The target is a DUF4440 domain-containing protein from Mammaliicoccus, possibly a single domain of the full protein. Its site combines a helical surface, a neighbouring strand and the surrounding loops.

Target sequence: MTFIKQQFYELEISHLNANNREDKDIILNLLDENFKEIGKSGKIIKKSDIENNSLHTFEYKISEFVTEKIQKGIVLVTYKLFNETDNVTTNRSTLWIRKNSEWKMRFHQGTII

The starting design is a 79-residue minibinder: SDGEVAQLTLEEVRAADLPDDKPQPWFVVSMEKDGNLIVYFFPKISKKEIIAKYNALEAEYKAKGFTNFRIALPARLLK

Folding the sequences together gives this model.
Amino acid sequence: MTFIKQQFYELEISHLNANNREDKDIILNLLDENFKEIGKSGKIIKKSDIENNSLHTFEYKISEFVTEKIQKGIVLVTYKLFNETDNVTTNRSTLWIRKNSEWKMRFHQGTII
Amino acid sequence: SDGEVAQLTLEEVRAADLPDDKPQPWFVVSMEKDGNLIVYFFPKISKKEIIAKYNALEAEYKAKGFTNFRIALPARLLK
């Protein structure tokens, strides 16, 4: 696995992990101020909504993980996520942008398949 | 930072100074074949339990031609 793919794999795991207060603070720090998510229900979720959510960590499987450098400072990540707790599978997309020498999550979407 | 991830081999996990039976925040087992990455995330699971999960996954996926098996965990656990 390339260094870039490993870097974004680690960023995606940090975003998916919400088991404790330290992990939630890390998730929020990864989000751009203009972050937007379209959840699997179609609901629009903004950064402020994440601050109020209890995110339950669950067993999951990630496969088909792909990174694509769109341009300098913009990376598209896609993967399949199977939530082993509720048996729902989604295709996920994440747009990462580089700001002030950091990568921030600008957009995330999950679609049930 | 607090979000850093450490990636270890099974042997390095066995040698890590972690209690066998105490649940840790999370572990990840990953493997790849021809650049295709598969990742399993296990929340609130002990060192003993992740070693058992790793062994089962290694057996299954090695038979399918996967390699580069690794265990990831929060880096802060390793000091």

The binder's third strand pairs with the target's backbone at Tyr60 and Ile62, beside the target helix bearing Tyr9, Ile13 and Asn17. All structures and binding effects here are computed, not measured.

Each mutant is built on and compared with the reference, meaning the best design so far. Residues belong to the binder unless assigned to the target.

## Mutant 1

Q: Which direction does predicted binding move with p.Leu37Trp?

A: Downward. Leu37, on the third strand, rests against target Met1 and Tyr9. The mutant cannot be placed confidently, perhaps because tryptophan is too bulky for that space.

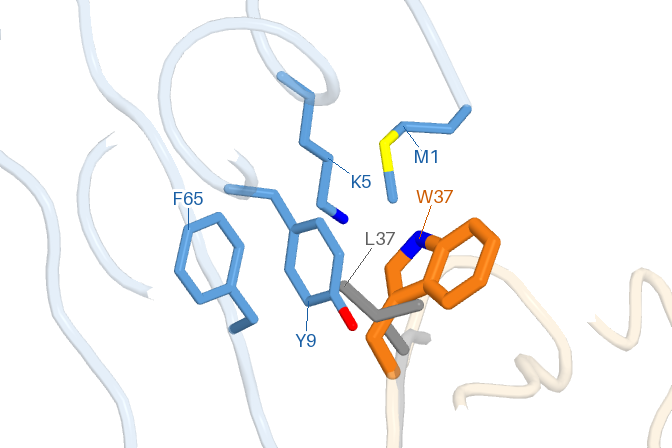
The p.Leu37Trp substitution, with the old side chain gray, the new one orange, and target Met1, Lys5, Tyr9 and Phe65 blue. Here and below, any dashes link polar atoms that lie close in one sampled model; the description keeps to bonds found in a majority of the models.

## Mutant 2

Q: Consider p.Gly3Asp. Does it raise, lower or preserve predicted binding?

A: It lowers it. The backbone of loop residue Gly3 hydrogen-bonds to target Ser14. No reliable complex emerges with aspartate, which may restrict a loop shape that glycine allows.

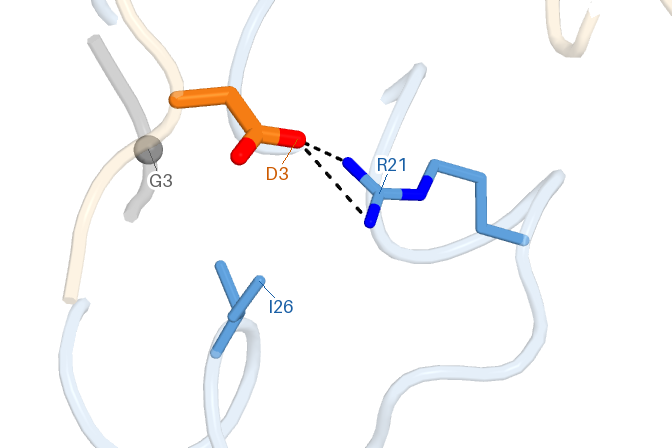
The p.Gly3Asp substitution with target Arg21 and Ile26.

## Mutant 3

Q: Would dropping p.Asp2Pro from the panel mean missing a better predicted binder?

A: Yes, it is predicted to bind far better and becomes the reference. Both residues touch target Ile26, while Ile38 gains contact with target Ser63. Proline may stiffen this loop and suit a nonpolar neighbour better than charged aspartate does.

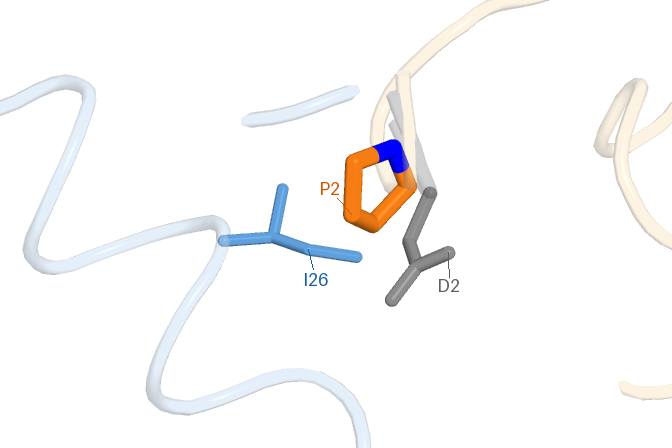
The p.Asp2Pro substitution with target Ile26.

## Mutant 4

Q: Which way does modelled binding move with p.Val39Glu?

A: Sharply downward. Val39, on the third strand, lies against target Tyr9 and Ile62 and pairs with the latter's backbone. The mutant has no dependable placement, probably because burying a charge there is costly.

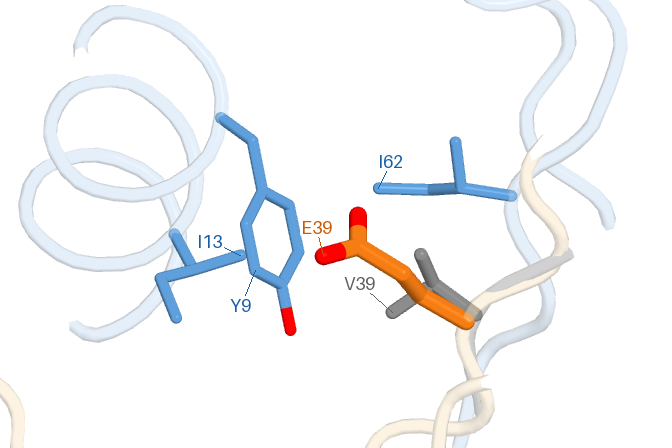
The p.Val39Glu mutant laid onto the reference's pose, with target Tyr9, Ile13 and Ile62.

## Mutant 5

Q: Does p.Ser30Gly + p.Phe41His raise, lower or preserve predicted binding?

A: It lowers it greatly, leaving the bound arrangement uncertain. Ser30 only grazes target Tyr9, whereas Phe41 contacts target Asn17 and Tyr60. Glycine may loosen the second strand, or polar histidine may weaken the third strand's packing.

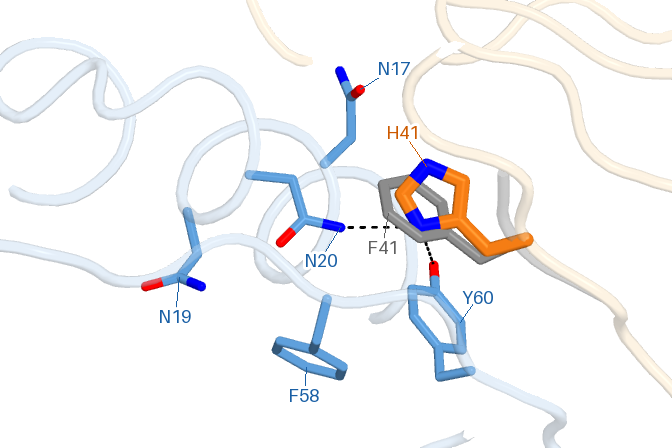
The p.Phe41His substitution with target Asn17, Asn19, Asn20, Phe58 and Tyr60.

## Mutant 6

Q: Would leaving out p.Ile38Met mean missing a better binder?

A: No, predicted binding falls steeply. Methionine keeps this third-strand position's contacts with target Lys61 and Ser63, but binder Tyr61 loses its hydrogen bond to that lysine. Isoleucine's beta-branching, a fork next to the backbone, may support the strand better.

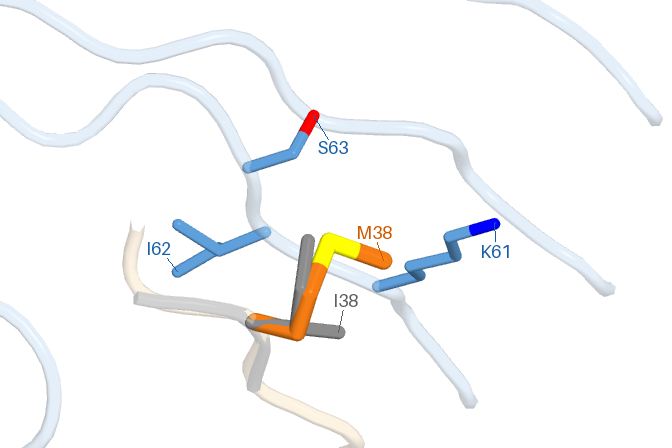
The p.Ile38Met substitution with target Lys61, Ile62 and Ser63.

## Mutant 7

Q: Where does p.Glu32Asp + p.Phe42Glu take computed binding?

A: Far downward, with no trustworthy complex. Glu32, on the second strand, hydrogen-bonds to the backbone of target Met1, and Phe42, on the third, leans on target Glu59. Aspartate may fall short, glutamate may repel target Glu59, or both.

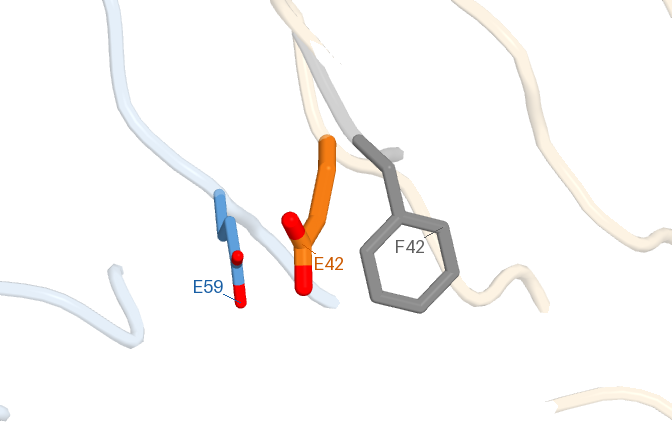
The p.Phe42Glu substitution, with the mutant laid onto the reference's pose beside target Glu59.

## Mutant 8

Q: Consider p.Ile38Glu. Does predicted binding rise, fall or hold?

A: It falls a long way. Glutamate might seem to complement target Lys61, which Ile38 touches, yet the mutant finds no convincing position. Like methionine, it lacks the beta-branching that this strand position may prefer.

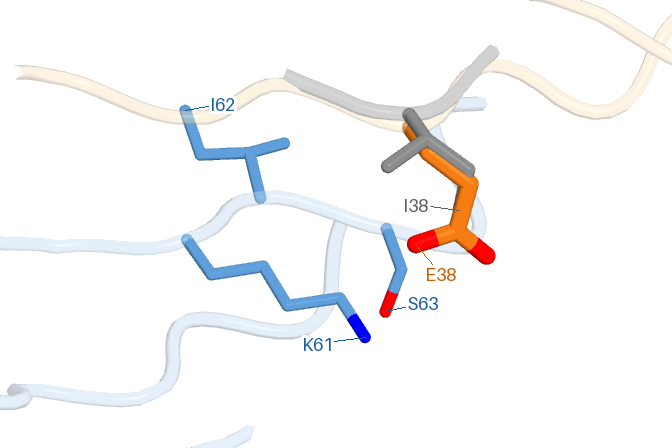
The p.Ile38Glu substitution with target Lys61, Ile62 and Ser63.

## Mutant 9

Q: Would discarding p.Phe42Ile + p.Ala72Arg mean losing a better binder?

A: No, it is predicted to bind far worse. Ile42 still touches target Glu59. On the fourth strand, Ala72 only brushes target Tyr9, while Arg72 hydrogen-bonds to it and forms a salt bridge with target Glu10. Lys53 also gains a salt bridge to target Glu59, but Trp26 loses contact with target Ile13. The new polar contacts may not repay lost aromatic packing, though neither substitution is isolated.

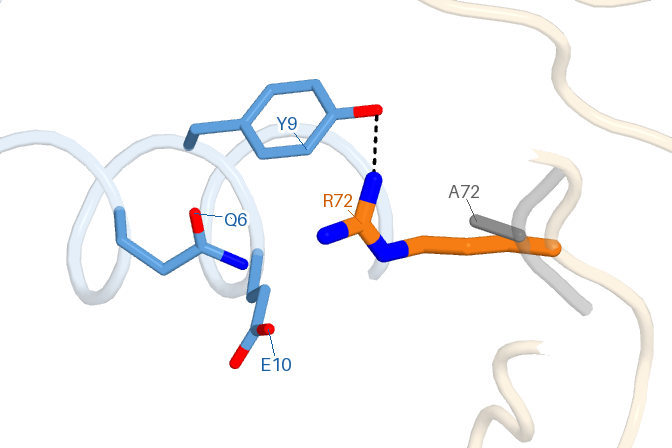
The p.Ala72Arg substitution with target Gln6, Tyr9 and Glu10.

## Mutant 10

Q: Which direction does predicted binding move with p.Glu32Met + p.Phe41Met?

A: Upward, and both substitutions join the reference. Met32 gives up the hydrogen bond to target Met1 but still touches it. Met41 retains contact with target Asn17 and Tyr60, including the backbone pairing, and Pro25 gains a backbone hydrogen bond to target Asn19. Flexible, nonpolar methionine may fit better at either position.

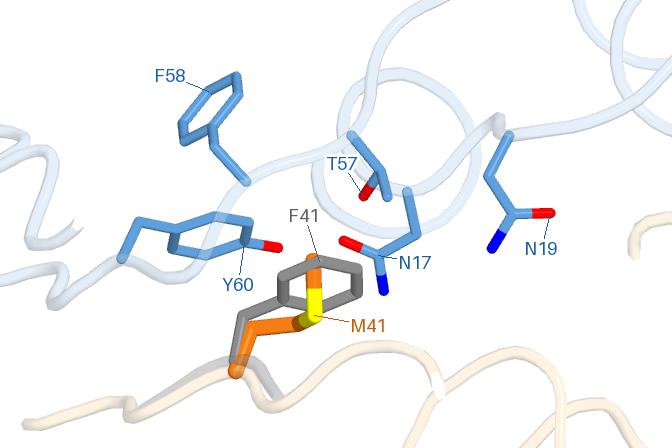
The p.Phe41Met substitution with target Asn17, Asn19, Thr57, Phe58 and Tyr60.

## Mutant 11

Q: Does p.Met41Arg raise, lower or preserve modelled binding?

A: It lowers it severely. Met41 sits against target Asn17 and Tyr60 where the strands pair. Arginine yields no reliable complex, suggesting that its long, charged side chain is hard to accommodate.

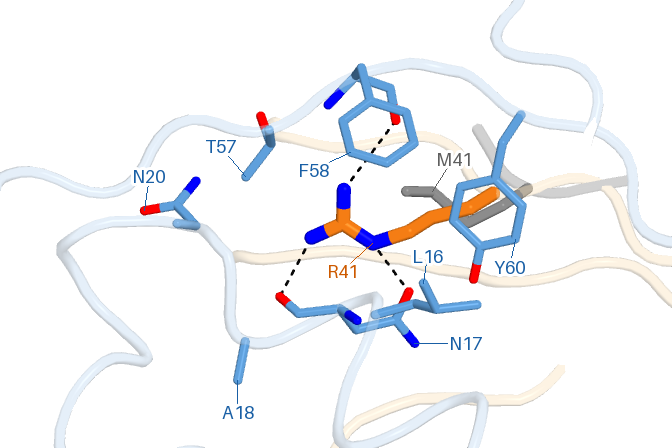
The p.Met41Arg substitution with target Leu16, Asn17, Ala18, Asn20, Thr57, Phe58 and Tyr60.

## Mutant 12

Q: Would leaving out p.Val39Phe mean missing a better binder?

A: Yes, predicted binding improves, and this becomes the reference. Phenylalanine keeps valine's backbone pairing and contacts with target Tyr9 and Ile62, and also reaches target Ile13 and Phe65. Val28 gains contact with target Tyr9. The ring appears to fill a hydrophobic pocket, consistent with glutamate's poor showing here.

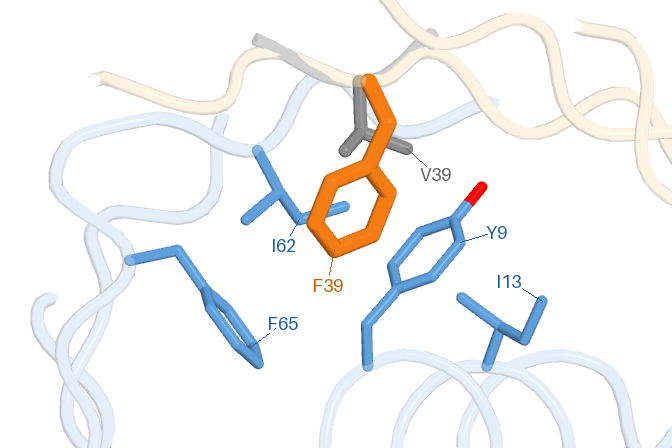
The p.Val39Phe substitution with target Tyr9, Ile13, Ile62 and Phe65.

## Mutant 13

Q: Which way does computed binding move with p.Val5Leu?

A: It stays about flat, and the reference stands. Both side chains reach from the first strand to target Glu10 and Ile13, so the extra carbon finds no new partner.

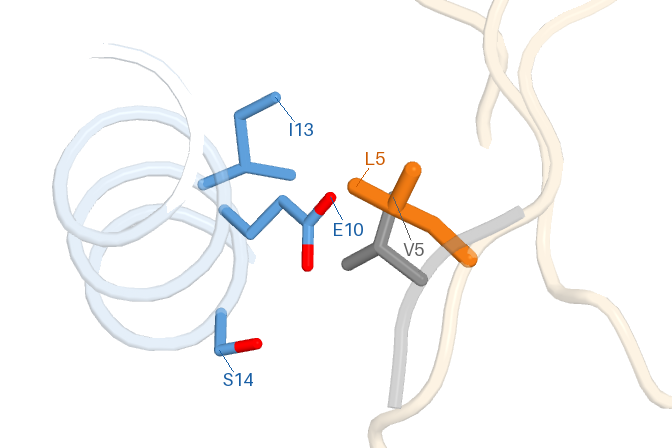
The p.Val5Leu substitution with target Glu10, Ile13 and Ser14.

## Mutant 14

Q: Consider p.Val28Met + p.Tyr40Ala. Does predicted binding rise, fall or hold?

A: It falls sharply. On the second strand, Met28 keeps target Ile13 but trades target Tyr9 for target Tyr60. On the third, Ala40 still touches target Lys61, without tyrosine's broad ring. Val5 and Met41 lose target Ile13, and Leu37 loses target Phe65, suggesting that one or both substitutions disturb the wider packing.

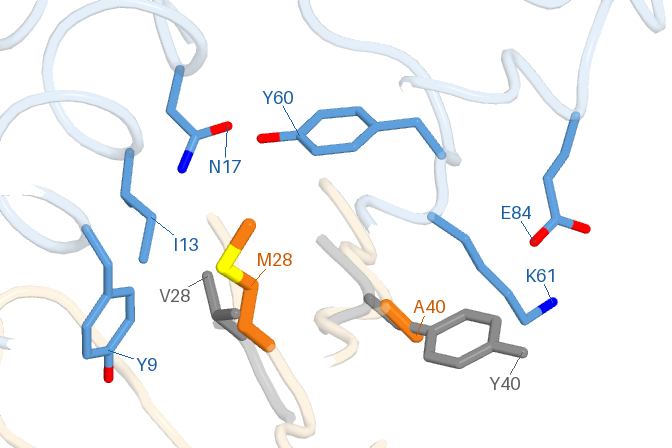
The p.Val28Met + p.Tyr40Ala substitutions with target Tyr9, Ile13, Asn17, Tyr60, Lys61 and Glu84.

## Mutant 15

Q: Would dropping p.Ile38Val mean missing a better binder?

A: No, predicted binding is about the same, so Ile38 stays. Valine preserves the contact with target Ser63. Unlike methionine and glutamate, it is beta-branched, supporting the idea that shape matters here.

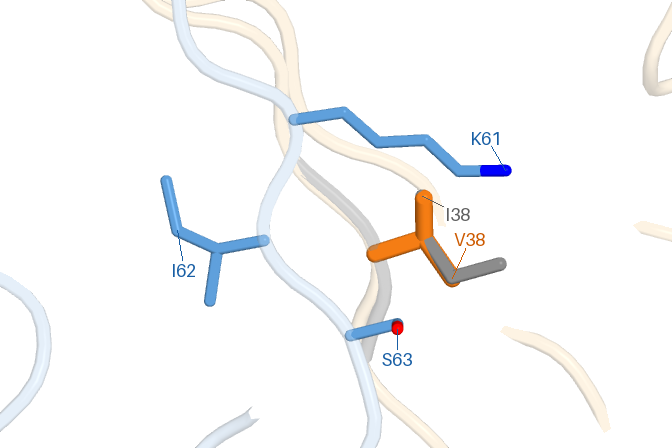
The p.Ile38Val substitution with target Lys61, Ile62 and Ser63.

## Mutant 16

Q: Does p.Met41Ser raise, lower or preserve predicted binding?

A: It roughly preserves it, and the reference keeps Met41. Serine loses methionine's contacts with target Ile13, Leu16 and Ile62, but stays paired with target Tyr60 and hydrogen-bonds to target Asn17. That bond, plus a new contact between Phe39 and target Tyr60, may offset the loss.

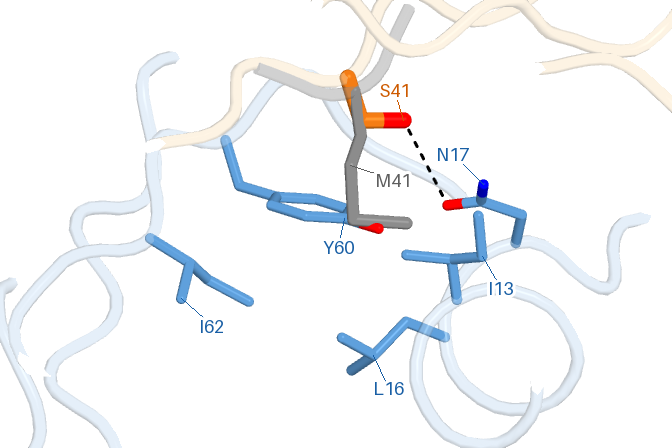
The p.Met41Ser substitution with target Ile13, Leu16, Asn17, Tyr60 and Ile62.

## Mutant 17

Q: Where does p.Pro43Phe take modelled binding?

A: Almost nowhere, so the reference is unchanged. Pro43, on the third strand, contacts target Thr57, Phe58 and Glu59. Phenylalanine exchanges the last for target Asn17 and Tyr60, and its backbone, which now has an NH, hydrogen-bonds with that of target Phe58. Arg76 loses its salt bridge to target Asp23, possibly cancelling the gains.

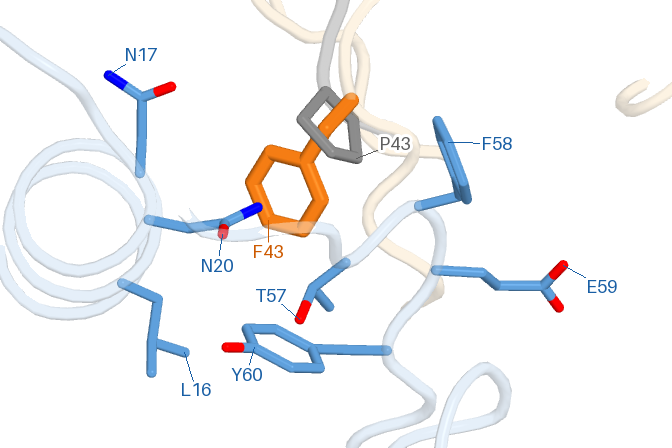
The p.Pro43Phe substitution with target Leu16, Asn17, Asn20, Thr57, Phe58, Glu59 and Tyr60.

## Mutant 18

Q: Would omitting p.Pro25Thr + p.Arg76Ala mean overlooking a better binder?

A: No, predicted binding drops greatly, and the binder's placement becomes uncertain. Both loop residues make polar links, Pro25 through its backbone to target Asn19 and Arg76 through its charge to target Asp23. Lost rigidity, lost charge pairing or both may be responsible.

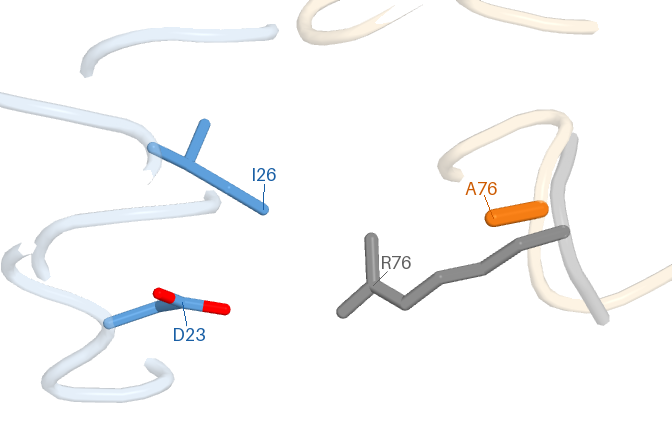
The p.Arg76Ala substitution with target Asp23 and Ile26.

## Mutant 19

Q: Which direction does predicted binding move with p.Val5Trp?

A: It stays about level, so Val5 remains. Tryptophan keeps target Glu10 and Ile13, reaches target Asn17 and hydrogen-bonds to target Ser14. Gln7 and Trp26 gain hydrogen bonds to target Glu10 and Asn17 respectively, and Tyr40 meets target Glu84, while Trp26 loses target Ile13. These contacts do not explain the flat outcome.

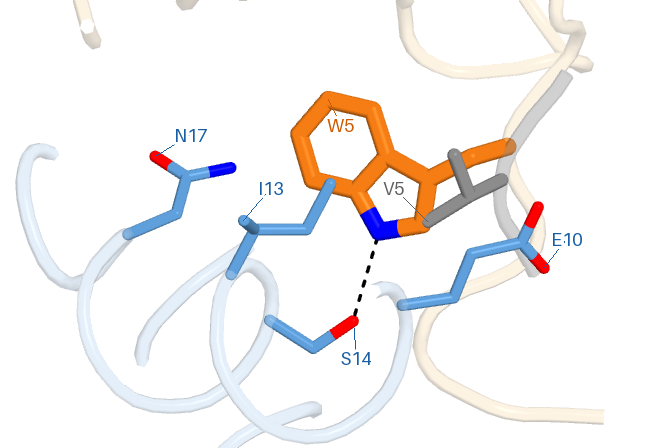
The p.Val5Trp substitution with target Glu10, Ile13, Ser14 and Asn17.

## What the predictions favor

The best design carries p.Asp2Pro + p.Glu32Met + p.Val39Phe + p.Phe41Met and is predicted to bind far better than the start, with a confidently modelled interface.

Its sequence: SPGEVAQLTLEEVRAADLPDDKPQPWFVVSMMKDGNLIFYMFPKISKKEIIAKYNALEAEYKAKGFTNFRIALPARLLK

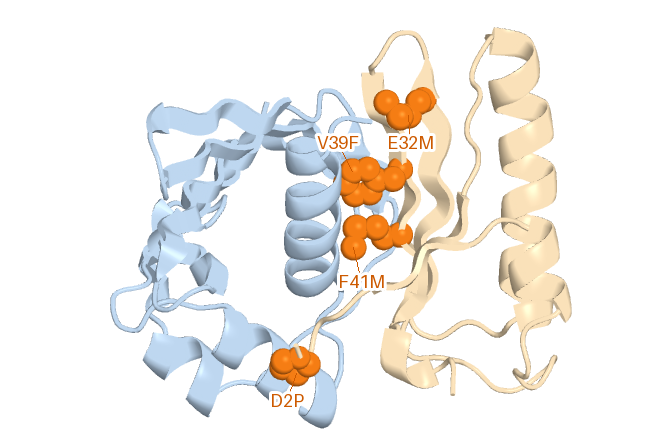
The final complex, with the target pale blue, the binder pale orange and side chains that differ from the start as orange spheres.

The predictions favor a binder strand that pairs with target Ile62 and Tyr60 through positions 39 and 41. Along it, they prefer leucine over tryptophan at 37, beta-branched isoleucine or valine at 38, and phenylalanine at 39, among target Tyr9, Ile13, Ile62 and Phe65. Position 41 accepts methionine for packing or serine for hydrogen bonding. Proline is favored at 2, while methionine at 32 is supported only as part of a pair. Positions 5 and 43 tolerate larger hydrophobic residues without clear benefit.

The predictions disfavor aspartate at 3, methionine at 38, glutamate at 38 or 39, and arginine at 41. Pro25, Val28, Ser30, Tyr40, Phe42, Ala72 and Arg76 are safest retained, although that evidence comes only from paired substitutions. Overall, the target appears to reward a well-shaped strand and snug hydrophobic packing more than added polar contacts.